# Fitting a nanobody to a Nocardia VOC domain protein

The surface this nanobody covers on its target, a VOC domain-containing protein from Nocardia, is mostly loops, with a few strand residues alongside. It mixes aromatic rings, prolines and methionines with acidic side chains.

Target sequence: MTTKPGDPVWVDLFTSDPEGAVAFYGGLFGWTADRAEEFGGYLTFRKDGKAVAGGMGKTEADADAPDQWTIYLSAADARATAAAAATHGGTVVVPAIDVGDLGTMVVLGDPGGAGVGVWQAGTFPGIETSAMVEGGRWRDHAGAPSWFELHTTEYEKALAFYRDVFGWADTFEMPGAPDFRYTTIHSTSPMLGGVMDAAVVDPAQRMSGWTVYSGAEDVDATVAKAVDLGGRVLHPAEDSPYGRMAVLADPTGARFCVGGDVPGS

Starting nanobody: QLQLVESGGGLVQPGGSLRLSCEASGFRVSLPLIGWYRQAPGKQRELVAFIVLSWLTAYADSVKGRFTISRDNAKNTVYLQMNSLRPEDTAIYYCAAYEVKDRDYDEYWGKGTPVTVSS

All structures and outcomes here are computed rather than measured, with changes in binding reflecting how a structure prediction model rates each variant's interface.

At the start, the binder's CDR2 loop lies against target residues including Phe180, His235 and Glu238, while CDR1 meets Pro241 and CDR3 reaches Met174 to Gly176. Throughout, residues numbered up to 119 are the binder's, and higher numbers are the target's. Each step makes one or more swaps in the parent, the best design so far.

## 1. What does Val52→Ser + Trp55→Ile + Ala58→Asn do?

The model finds this variant far less likely to bind. In the parent, Val52 touches Phe180, Ala58 touches Val200, and Trp55 lies among Gln205, Met207, His235 and Val247. The variant cannot be placed reliably, so its contacts are unknown. Stripping nonpolar surface from CDR2 is a plausible cause, though no single swap can be blamed.

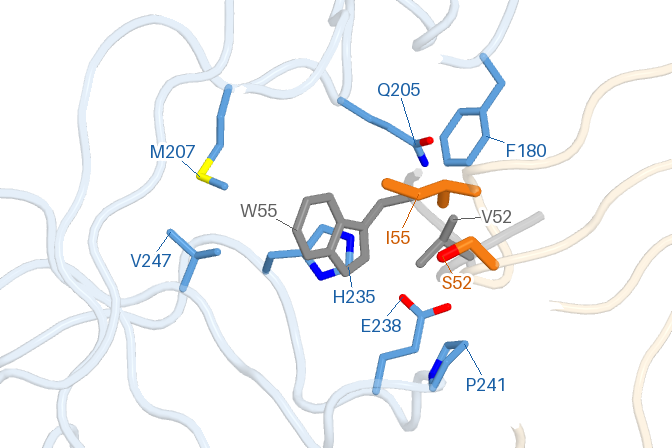
Trp55→Ile and Val52→Ser near Phe180, His235 and Val247, with old side chains gray, new ones orange and target residues blue. These views use one predicted model apiece and draw its polar contacts as dashes; a bond that most other predictions lack is treated as absent in the text.

## 2. How does Leu33→Val + Trp55→Tyr + Ala58→Trp fare?

Predicted binding becomes far less likely, and no dependable arrangement emerges. The swaps shorten CDR1's contact with Pro241 and Tyr242, shrink the ring at 55, and put a bulky group where alanine meets Val200. Either lost contact or crowding could be responsible.

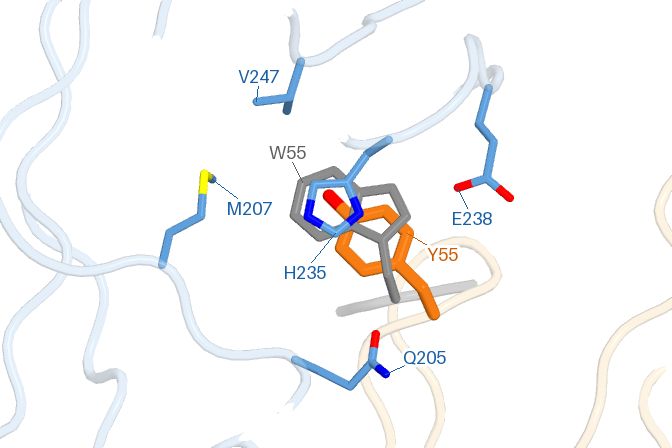
Trp55→Tyr with the target's Gln205, Met207, His235 and Val247.

## 3. What comes of Asp102→Glu?

By the model, binding is about as likely as before, so the starting design remains the parent. Asp102 in CDR3 only grazes Glu134. The longer glutamate makes fuller contact but brings two negative charges close together, and these effects may cancel.

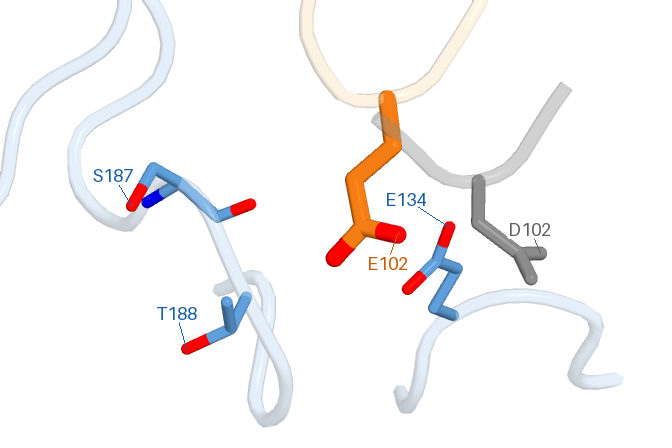
Asp102→Glu with the target's Glu134, Ser187 and Thr188.

## 4. What happens with Tyr98→Trp + Lys101→Tyr?

This design is more likely to bind, by the model, and becomes the parent. In CDR3, Tyr98 reaches only Gly176, whereas tryptophan's larger ring system extends along Gly176, Ala177 and Pro178. Framework Tyr37 also gains a hydrogen bond to Asp179. Neither residue at 101 holds a steady contact, which points to Trp98, although the swaps are not tested separately.

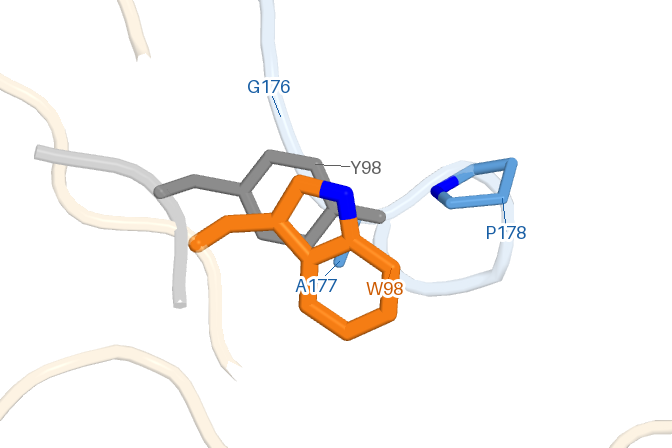
Tyr98→Trp beside the target's Gly176, Ala177 and Pro178.

## 5. Where does Leu53→Pro + Ser54→Leu lead?

It lowers the modelled likelihood of binding and is dropped. In the parent's CDR2, Leu53 rests against Glu238 and Ser240, and Ser54 hydrogen-bonds to Glu238 through both backbone and side chain. The variant's position is uncertain, but leucine has no hydroxyl to offer that acid, and proline may distort the loop.

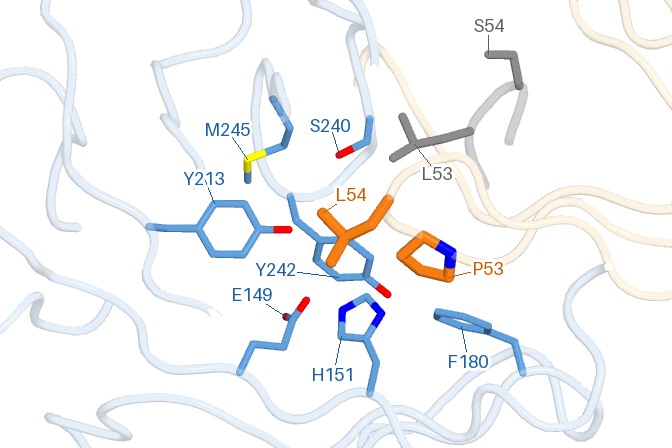
Ser54→Leu and Leu53→Pro, laid onto the parent's pose, near the target's Tyr213, Ser240, Tyr242 and Met245.

## 6. What does Pro32→Phe do?

The model rates binding as more likely, and Phe32 is carried forward. This CDR1 residue only brushes Pro241 before and after, so its own contacts do not explain the gain. Elsewhere, Leu31 now meets Val262, Val52 meets Tyr242, and Phe50 trades Ala177 for Asp179. Removing proline's backbone constraint may let the loops settle differently.

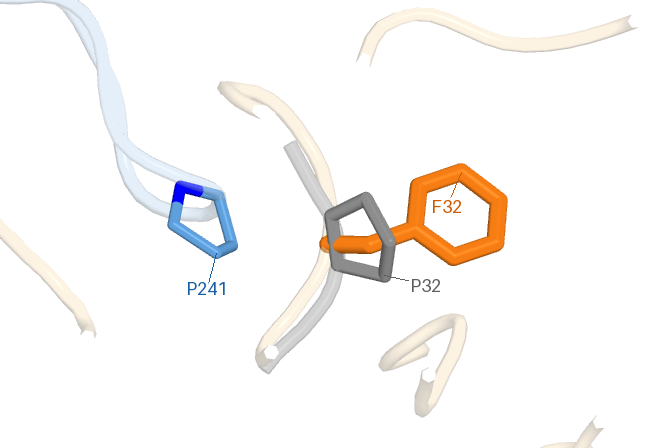
Pro32→Phe beside the target's Pro241.

## 7. How does Val52→Ile fare?

The predicted chance of binding hardly moves, and the parent keeps valine. Both side chains lie against Phe180 and Tyr242. Isoleucine's extra carbon appears to be tolerated beside these rings, but it finds no new partner.

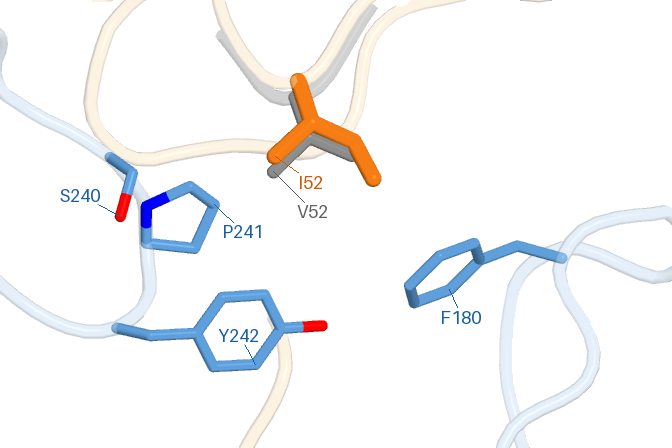
Val52→Ile with the target's Phe180, Pro241 and Tyr242.

## 8. What comes of Leu53→Arg?

The variant is less likely to bind, by the model, so leucine stays. Arginine keeps contact with Glu238 and exchanges Ser240 for Met245. A positive charge might seem suited to the nearby glutamate, yet no salt bridge appears. Confining a long, charged side chain without that reward may be the cost.

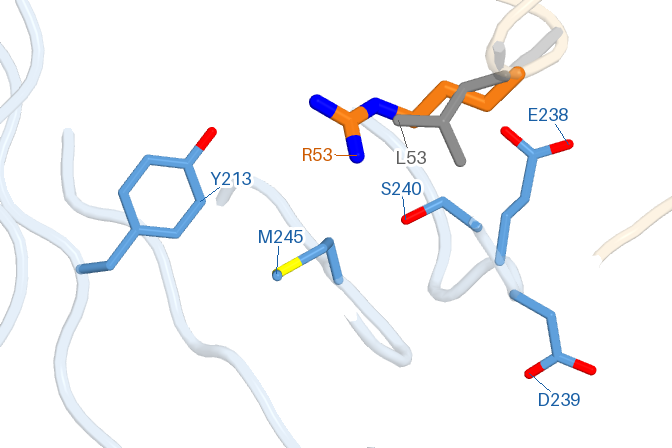
Leu53→Arg with the target's Glu238, Ser240 and Met245.

## 9. What happens with Leu33→Ile?

Binding becomes more likely in the model, making this the new parent. Leucine touches Pro241, while isoleucine touches Phe180, and Val52 picks up Pro241. The two isomers are alike in size and greasiness, so the gain probably comes from shape, as isoleucine branches closer to the backbone.

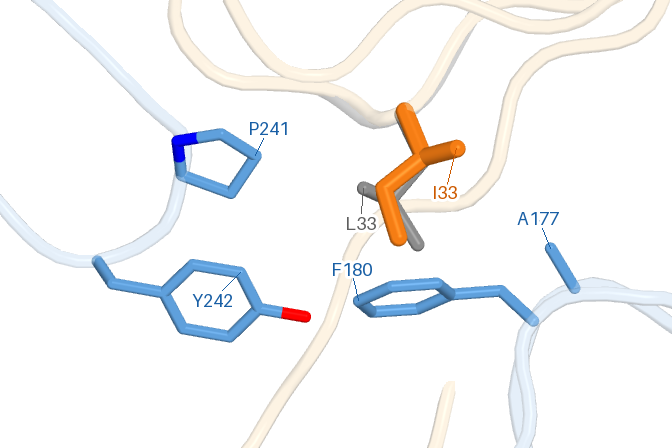
Leu33→Ile with the target's Ala177, Phe180 and Pro241.

## 10. Where does Val52→Ile + Leu53→Thr + Ser54→Thr lead?

Together they raise the predicted likelihood of binding, and all three are kept. Ile52 adds Phe180 to valine's contacts with Pro241 and Tyr242. Thr53 stays against Glu238 but lets go of Ser240. Thr54 preserves serine's hydrogen bonds and, with its extra methyl group, also nestles against Glu238.

Nearby, Trp55 gains Met245, while in CDR3 Arg103 loses a salt bridge to Glu134. Since Ile52 alone makes no difference in step 7, the benefit may depend on the threonines or on the newly present Ile33.

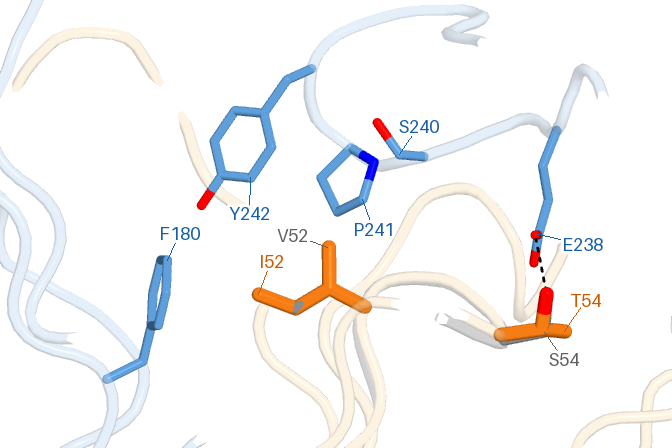
Val52→Ile and Ser54→Thr with the target's Phe180, Glu238, Pro241 and Tyr242.

## 11. What does Thr54→Leu + Val100→Pro + Tyr105→Phe do?

By the model, this design is far less likely to bind, and the parent stands. Leu54 still touches Glu238 and bonds to it through the backbone, but loses the side-chain hydrogen bond, along with a backbone bond to Gln205. Phe105 keeps Pro175 but leaves Gly176. Pro100 sits against Pro241 and Tyr242, where valine makes little contact. Depriving Glu238 of a hydroxyl would fit step 5 too, but both steps also introduce a proline, so the cause is unsettled.

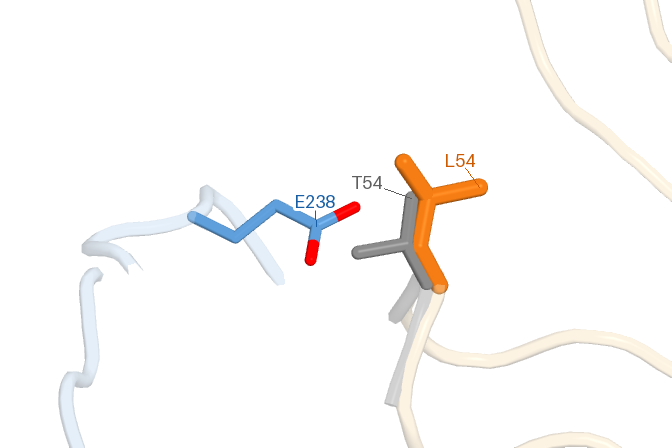
Thr54→Leu beside the target's Glu238.

## 12. How does Asp102→Glu fare in this parent?

The model sees essentially the same chance of binding, and aspartate stays. Asp102 skims Met174 and Met191, whereas glutamate leans on Met191 and hydrogen-bonds to Ser189. Meanwhile, Tyr59 loses Asp202. As in step 3, added contact at 102 brings no net benefit.

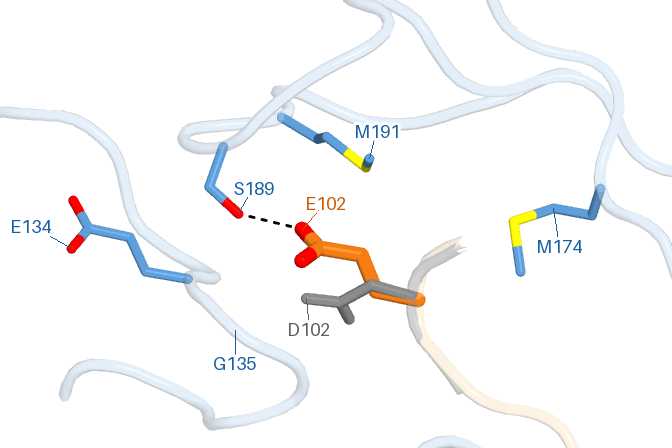
Asp102→Glu with the target's Met174, Ser189 and Met191.

## 13. What comes of Ile52→Pro?

The computed likelihood of binding falls sharply, so the swap is discarded. Proline retains Phe180 but gives up Pro241 and Tyr242. Its neighbours shift too: Thr53 leaves Glu238, and Thr54 loses its backbone bond to Gln205 while meeting Asp239 and Ser240. Proline's compact, rigid ring probably both shortens the reach of this position and reshapes CDR2.

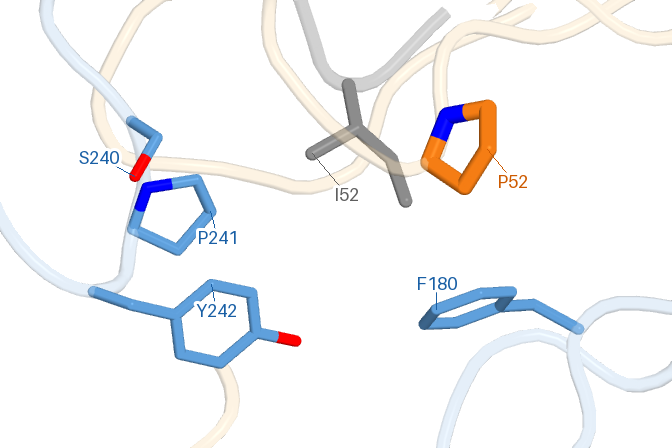
Ile52→Pro with the target's Phe180, Pro241 and Tyr242.

## 14. What happens with Ile52→Val + Tyr101→Asn?

This pair leaves the nanobody less likely to bind in the model and is not kept. Valine holds only Pro241, losing Phe180 and Tyr242, and Asn101 loses tyrosine's faint touch on Met174. Arg103 regains its salt bridge to Glu134 without rescuing the design. The smaller residue at 52 may fit this parent less well, but the two are interchangeable in step 7, and Asn101 could contribute.

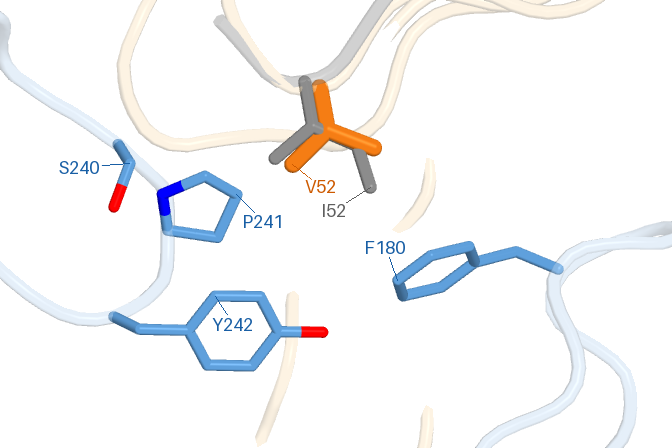
Ile52→Val with the target's Phe180, Pro241 and Tyr242.

## 15. Where does Arg103→Trp lead?

Binding is predicted to be less likely, so arginine remains. In CDR3, Arg103 lies against Phe172 and hydrogen-bonds to the backbone of Ser187. Tryptophan keeps Phe172 and adds Met191 but lacks that bond, and Thr57 in CDR2 loses a backbone bond to Gln205. The extra nonpolar contact seemingly fails to repay these polar links.

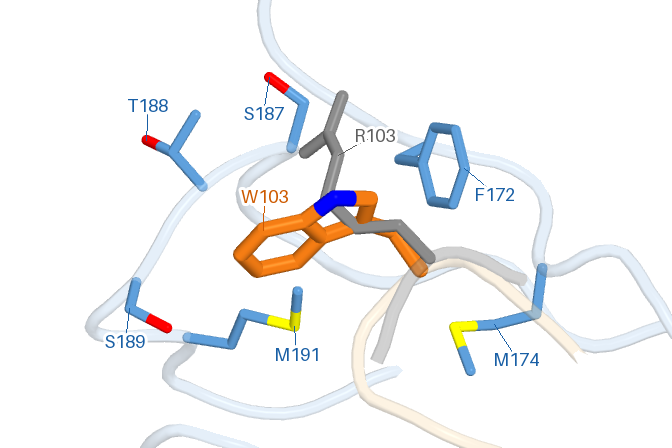
Arg103→Trp with the target's Phe172, Ser187 and Met191.

## 16. What does Trp55→Leu do?

The model judges it less likely to bind, and the parent is unchanged. Tryptophan spans the strand residues His235, Met245 and Val247, while leucine reaches only His235. Thr57 also loses its backbone bond to Gln205, and Tyr59 parts from Asp202. This patch appears to need breadth as well as greasiness, consistent with the smaller replacements in steps 1 and 2.

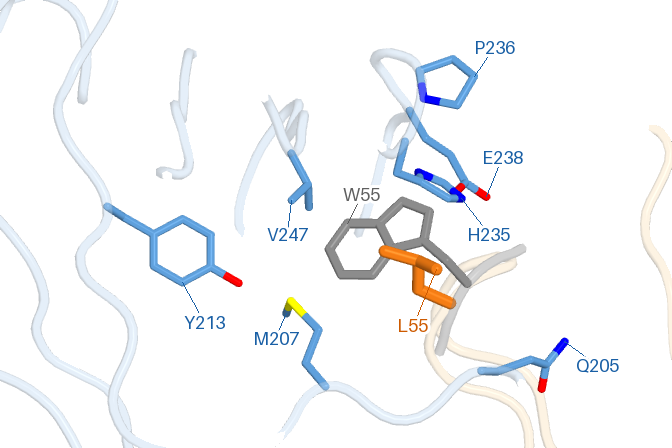
Trp55→Leu with the target's Gln205, His235 and Val247.

## Which design comes out best?

The design from step 10 does, and by the model it is far more likely to bind than the start. It carries Pro32→Phe + Leu33→Ile + Val52→Ile + Leu53→Thr + Ser54→Thr + Tyr98→Trp + Lys101→Tyr, and its interface is predicted with confidence.

Final nanobody: QLQLVESGGGLVQPGGSLRLSCEASGFRVSLFIIGWYRQAPGKQRELVAFIITTWLTAYADSVKGRFTISRDNAKNTVYLQMNSLRPEDTAIYYCAAWEVYDRDYDEYWGKGTPVTVSS

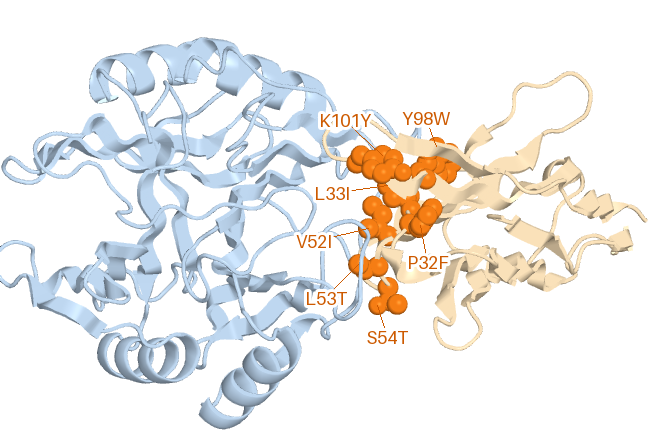
The whole final complex, with the target pale blue, the binder pale orange and side chains that differ from the start as orange spheres.

## What does this target want from a binder?

The predictions favor an interface centred on CDR2: a branched nonpolar residue at 52 against Phe180, Pro241 and Tyr242, a small hydroxyl-bearing residue at 54 for Glu238, and tryptophan at 55 across His235, Met245 and Val247. Threonine fits at 53, while framework Arg71 supplies a salt bridge to Glu238.

Around that centre, they favor phenylalanine over proline at 32, isoleucine at 33, arginine over tryptophan at 103, and probably tryptophan at 98 along Gly176 to Pro178.

They disfavor proline at 52, arginine at 53 and a smaller side chain at 55. Leucine at 54 also fares poorly, though it appears only alongside other swaps. Extra contact alone, as at 102, does not make predicted binding more likely.